Client: A tyrosine on a helix of the target, dUTP diphosphatase from Corynebacterium diphtheriae, marks one end of this site. How does my 65-residue minibinder sit there?

Target: MQKLHYKRLTKNALPPARAYRGDAGLDLHTDTPITIPSGAIRTVTTGLSVNIPYGYVGEVHIRSGMAFNYGLTLANNIGIIDHGYTGEIKLCIANLSEHSVKFPAGTRIAQLIIKKIELPYPVEIDTMPETERGDGGFGSTGH

Starting binder: DEDKEEEIAQLSQAIIATAERLRAGDYPDAMEREGDENYLEIAMRILREAGAGDVVEELKANYLQ

Co-folded model of the target and the binder:
């Protein structure tokens, strides 16, 4: 069974954890109380550092309850944690609602999903090979 | 206030789930068990600091023996 090494950087950092066996994501919690005014973008800290294995990526996603109940999202959509990044996991949270939110420390704000990825070398070519689809994706003919 | 109460309830549910895992004892090794033990300790401290010490005592009585 593969392990994800992590370090707690602050006294109130909660270990990343799956609520239910088989869940895709590990819960990420705020390590401080937070206030996010209507329409604001705020940096939220977790007090956690993770060591992503080579050939994997950490993806940080807002929890569905945060989106549905409070109108919160990550300003960068999905947070990317690369192999070799060992700094604190910070969340850039945007409040799209008309209501300010105030949460205590320990709020489950986001989730971390670890994915295996390919790391291809990009190679420039002069001529794109002919394919059946060509440039016709999305029904476009050259818009 | 209602946001705070909801998030206290959510953290309480996470504490219960963690306690259930510890009771079941189905861990691949001691490091993973230690992680859950730390989660409980830290989460209960957070609830007390948020003024929910009564919730912590109820959780201990009902789920933590």
């Amino acid at each position: 069974m593969q392990k994800l090494h992590y370090k707690r950087l602050t006294k109130n950092a909660l270990p990343p954890a799956r609520a239910y066996r088989g869940d895709a994501g590990l819960d990420l919690h705020t390590d401080t109380p937070i206030t996010i005014p209507s329409g604001a973008i705020r940096t939220v800290t977790t007090g956690l550092s993770v060591n992503i294995p080579y050939g994997y990526v950490g993806e940080v996603h807002i929890r569905s309850g945060m989106a549905f109940n409070y109108g919160l999202t990550l300003a960068n959509n999905i947070g990317i944690i690369d192999h070799g990044y060992t700094g604190e996991i910070k969340l850039c949270i945007a409040n799209l609602s008309e209501h300010s939110v105030k949460f205590p420390a320990g709020t489950r704000i986001a989730q971390l999903i670890i994915k295996k990825i390919e790391l291809p070398y990009p190679v420039e070519i002069d001529t794109m090979p002919e394919t059946e689809r060509g440039d016709g994706g999305f029904g476009s003919t050259g818009h | 206030d209602e946001d705070k109460e909801e998030e206290i309830a959510q953290l309480s549910q996470a504490i219960i789930a963690t306690a259930e895992r510890l009771r079941a004892g189905d861990y691949p090794d001691a490091m993973e068990r230690e992680g859950d033990e730390n989660y409980l300790e830290i989460a209960m401290r957070i609830l007390r600091e948020a003024g929910a010490g009564d919730v912590v005592e109820e959780l201990k009585a009902n789920y933590l023996q």

Consultant: That tyrosine is Y70. The binder's first helix lies against it and target F103 and P104, while the second covers target N12, L14 and P15. All structures and binding effects here are computed estimates, still to be confirmed by experiment.

Client: What does K4W+M31E do?

Consultant: The predicted effect is strongly positive, and this variant becomes the parent. On the first helix, K4 only grazes the target, whereas tryptophan spreads its broad ring over target P33, K102, F103 and P104. Binder I8 also settles against P104. On the second helix, M31 has no lasting partner, but glutamate forms a salt bridge with target K3. Either change, or both, could supply the gain.

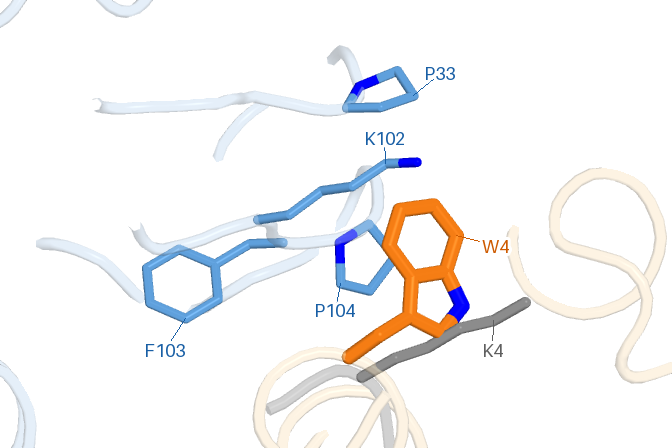
K4W is shown near target P33, K102, F103 and P104, with the old side chain gray, the new one orange and target residues blue. Here and below, any dashes link polar atoms that lie close in one sampled model; a bond that most other predictions lack is treated as absent in the text.

Client: And E7N on that parent?

Consultant: It is predicted to be tolerated, with no real gain, so the parent stays. The shorter asparagine keeps the hydrogen bond to target Y70 and still touches P104 and T107. Packing against Y70 and F103 goes, as does binder Q10's hydrogen bond to target R108, apparently at little net cost.

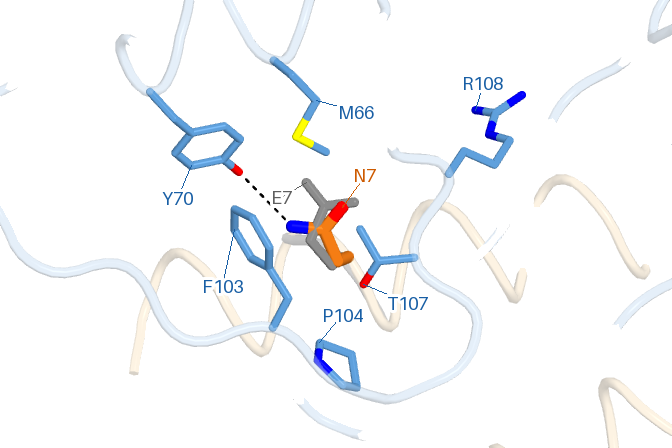
E7N is shown among target Y70, F103, P104, T107 and R108.

Client: How about L11F+R45M?

Consultant: That is predicted to be very damaging, with no reliable placement of the binder. L11 only skims target L14, A105 and G106, and a bulky ring may not fit there. Methionine cannot replace R45's hydrogen bonds to target N12 and the K11 backbone. Either could be responsible.

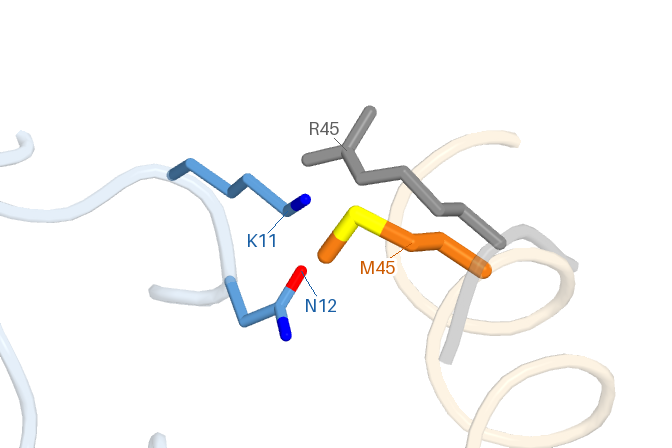
R45M is overlaid on the parent's pose beside target K11 and N12.

Client: What happens with G35I?

Consultant: This change is predicted to be helpful and is carried forward. Glycine in the second helix hardly reaches target P15, while isoleucine rests against its ring, a nonpolar match that probably explains the gain. Binder R45 also no longer holds its charge close to target K11.

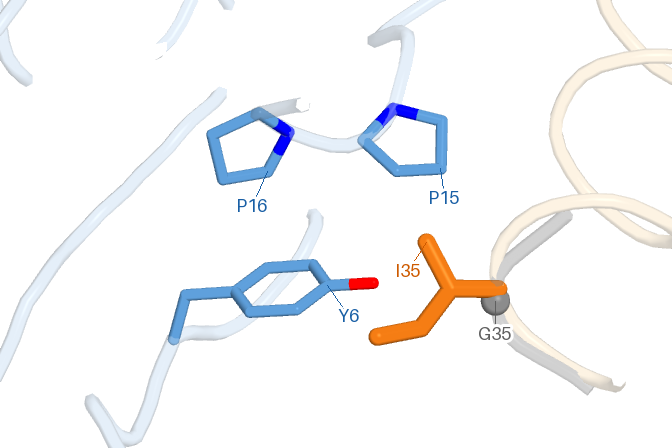
G35I appears with target Y6, P15 and P16.

Client: And D3Q+W4E?

Consultant: The predicted effect is strongly negative. At binder position 3, glutamine keeps target Y70, trades F103 for V101 and hydrogen bonds to the backbone of S100 and K102. Glutamate retains only P104 from the tryptophan's patch, and binder I8 loses its contact. The new hydrogen bonds seem unable to repay the lost packing.

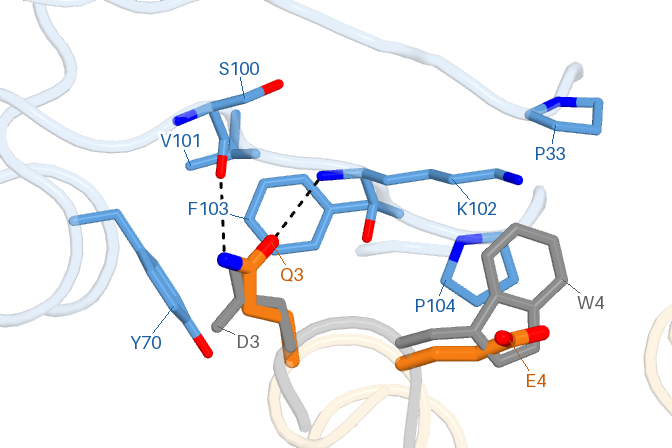
D3Q+W4E is shown against target P33, Y70 and S100 through P104.

Client: What about L11G+E49K?

Consultant: It is predicted to be very harmful, and no dependable bound arrangement emerges. Binder E49 forms a salt bridge with target K11 and a hydrogen bond with N12, so lysine would swap attraction for repulsion. Glycine at 11 gives up only light contact but may loosen the first helix.

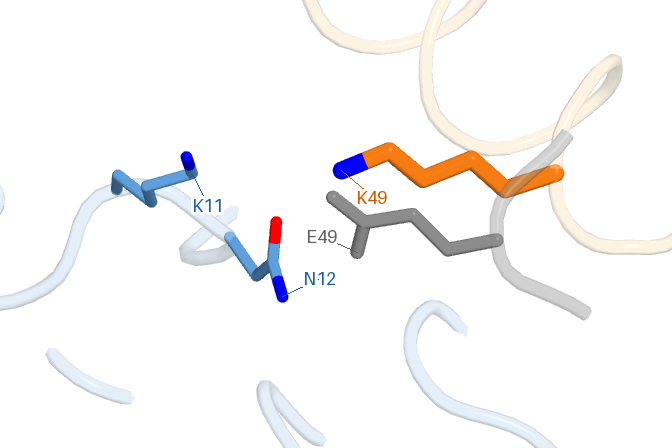
E49K is drawn beside target K11 and N12.

Client: How does W4K+E7R+T18A fare?

Consultant: This variant is predicted to be highly damaging, leaving the binder's position uncertain. It removes the tryptophan's packing and puts a long, positive side chain where E7 meets target Y70 and F103. Binder T18 has no regular target contact, so the other changes are likelier causes.

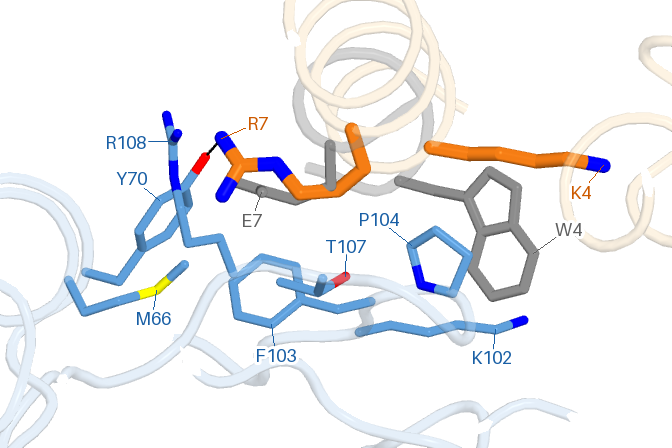
W4K+E7R is shown near target M66, Y70, K102, F103 and P104.

Client: And E7M+I42V+V55I?

Consultant: The combination is predicted to be advantageous and becomes the parent. Methionine gives up the hydrogen bond to target Y70 but keeps E7's packing partners and adds target M66, plausibly suiting this largely nonpolar patch. Valine at 42 holds target N12 and L14 but loses R8, which binder N38 now touches. Binder E32 loses a salt bridge to target R21, and position 55, on the third helix, stays off the interface. Methionine is an appealing explanation, though its effect is not isolated.

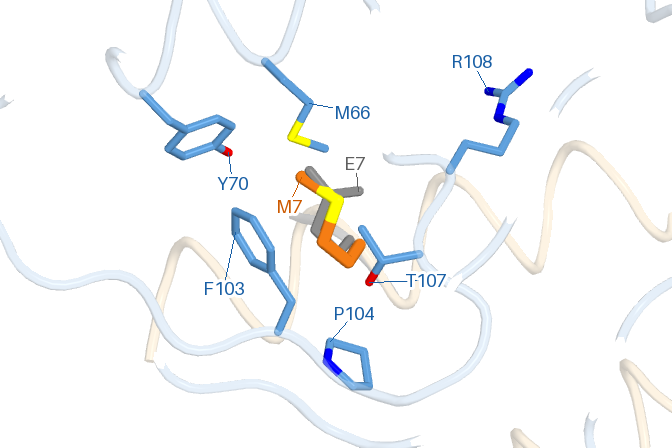
E7M is shown among target M66, Y70, F103, P104 and T107.

Client: What does Y39N+I46H give?

Consultant: A strongly negative predicted effect, without a trustworthy pose. Binder Y39 lies on target L14, P15 and H29 and hydrogen bonds to H29, a span asparagine is probably too short to cover. Histidine brings a polar ring where I46 nestles against target N12, L14, A105 and G106.

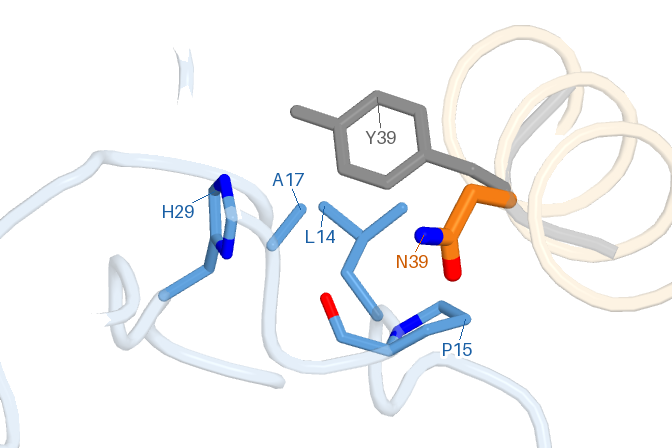
Y39N is overlaid on the parent's pose near target L14, P15, A17 and H29.

Client: And R45P+I46T?

Consultant: The pair is predicted to be very harmful, and the binder cannot be placed with confidence. Proline removes R45's hydrogen bonds and is likely to distort the second helix. Threonine keeps isoleucine's branching but offers target L14 less nonpolar surface.

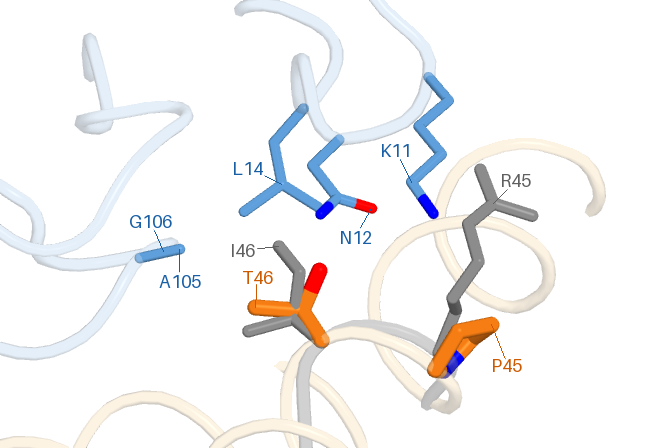
R45P+I46T is overlaid on the parent's pose by target K11, N12, L14, A105 and G106.

Client: What of V42I+I46R?

Consultant: It is predicted to be severely damaging, again with no settled pose. V42I restores a residue that earlier parents accommodate, so suspicion falls on arginine, which puts length and charge into I46's compact contact with target L14, A105 and G106.

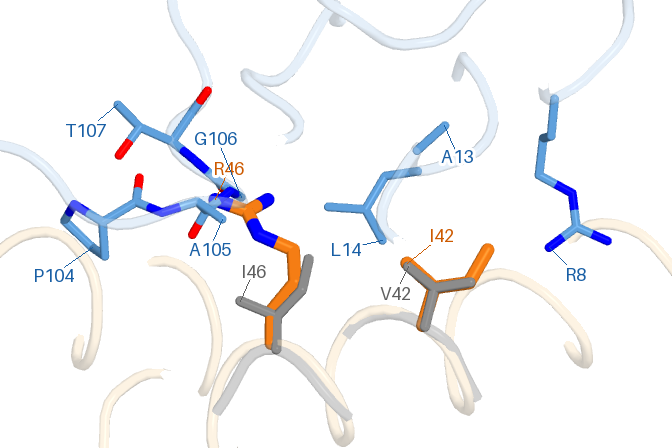
V42I+I46R is overlaid on the parent's pose near target R8, L14, A105 and G106.

Client: How about E31Q+I46M?

Consultant: Here the predicted effect is strongly negative, and the binding arrangement is unresolved. Neutral glutamine cannot keep the salt bridge to target K3. Methionine is nonpolar but lacks isoleucine's branching, so shape may matter at 46, although the lost charge could also be to blame.

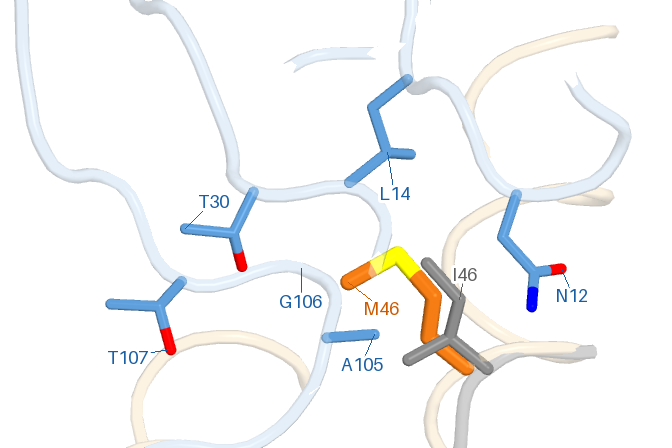
I46M is overlaid on the parent's pose among target N12, L14, A105 and G106.

Client: And W4E+M7A+I35A?

Consultant: Together they are predicted to be very harmful. Binder positions 4 and 7 keep only target P104, giving up P33, M66, Y70, K102, F103 and T107. Alanine at 35 merely brushes target Y6 and P15, where isoleucine sits firmly, and binder I8 loses P104. Stripping away so much nonpolar contact probably explains the drop.

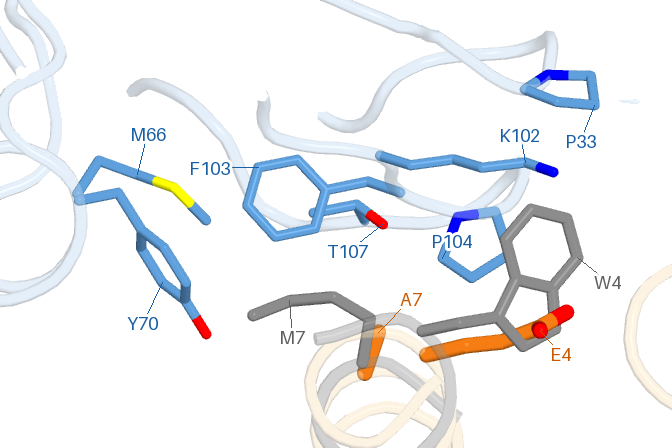
W4E+M7A is shown with target P33, M66, Y70, F103 and P104.

Client: What happens with N38Q+V42I?

Consultant: This variant is predicted to be helpful and takes over as parent. Glutamine at 38 still leans on target R8, and the longer isoleucine regains R8 while keeping N12 and L14. Fuller packing around R8 may outweigh binder R45's renewed closeness to the positive charges of target R8 and K11. The result also strengthens the case against I46R.

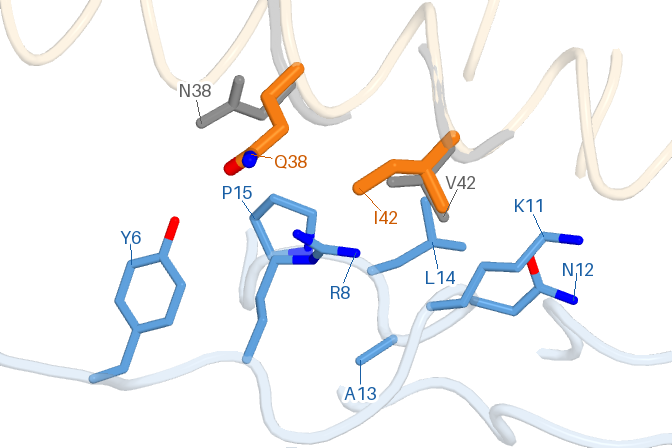
N38Q+V42I is drawn near target R8, N12 and L14.

Client: And E49Y?

Consultant: The predicted effect is negative. Tyrosine only grazes target K11, losing glutamate's salt bridge to it and the hydrogen bond to N12. As a lone change, it suggests that this lysine is better served by an acid than by an aromatic ring.

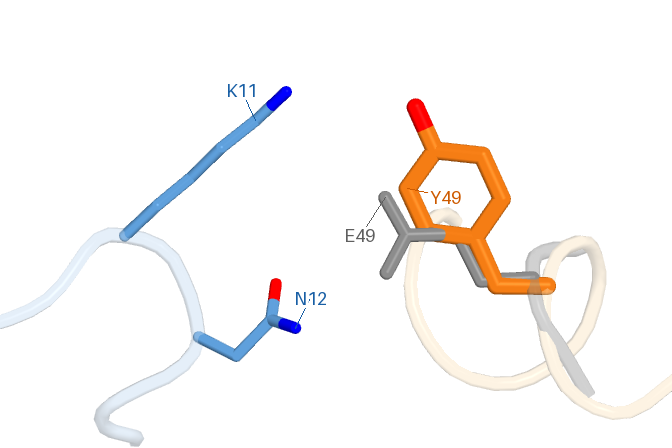
E49Y appears beside target K11 and N12.

Client: What about D3N+I42Y?

Consultant: That is predicted to be very damaging. Asparagine keeps D3's contacts with target Y70 and F103, and binder E6 gains a hydrogen bond to Y70. Tyrosine at 42 touches and hydrogen bonds to target R8 but leaves N12 and L14, while binder Q38 loses R8. The ring is probably too large for isoleucine's place, though D3N may contribute.

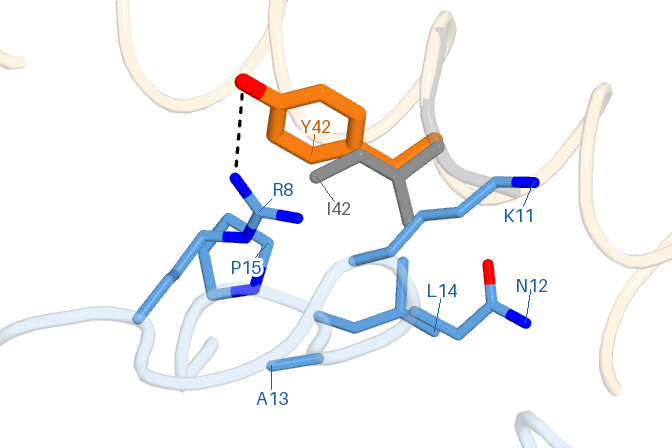
I42Y is shown with target R8, N12 and L14.

Client: How does Q10M+R21P do?

Consultant: It is predicted to be harmful. Either residue at binder position 10 scarcely reaches target R63 and R108. Proline loses binder R21's faint touch on target A19, and binder I42 gains target A13. These contacts explain little, but proline may disturb the first helix.

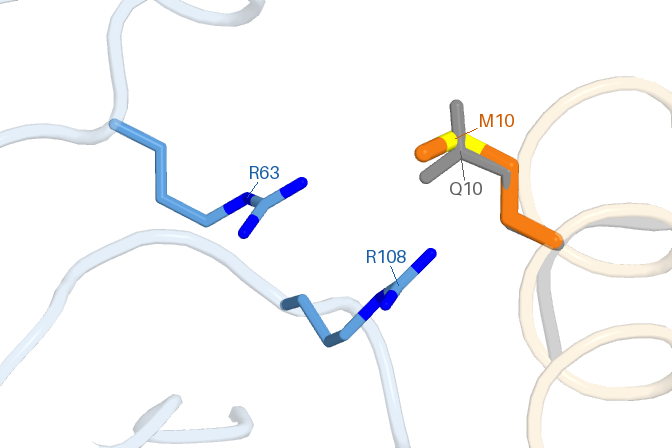
Q10M is drawn near target R63 and R108.

Client: Which design comes out best overall?

Consultant: The one carrying K4W+E7M+M31E+G35I+N38Q+V55I, with isoleucine back at 42. Against the start its predicted effect is strongly positive, and its interface is modelled with confidence.

Final binder: DEDWEEMIAQLSQAIIATAERLRAGDYPDAEEREIDEQYLEIAMRILREAGAGDIVEELKANYLQ

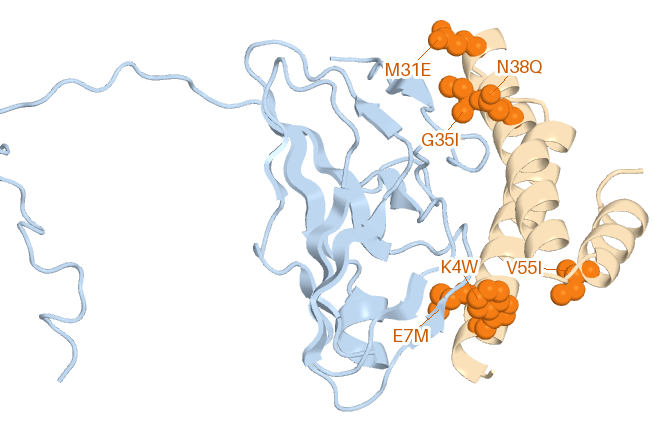
The whole final complex is shown with the target pale blue, the binder pale orange and side chains that differ from the start as orange spheres.

Client: So what does this target want from a binder?

Consultant: On the first helix, the predictions favor large nonpolar side chains: W4 over target P33, F103 and P104, and M7 against target M66 and Y70, supported by binder D3 and I8. On the second, they favor I35 on target P15, Y39 at H29, Q38 on R8, and I42 and I46 around N12 and L14. Polar partners complete the interface, with binder D29 and E31 facing target K3, and binder R45 and E49 engaging target K11 and N12.

They disfavor trimming the nonpolar side chains, putting an aromatic ring at 42, removing the acid at 49 and introducing proline into the helices. Every variant altering L11 or I46 also fares much worse, so both are best left alone, although neither is ever changed by itself.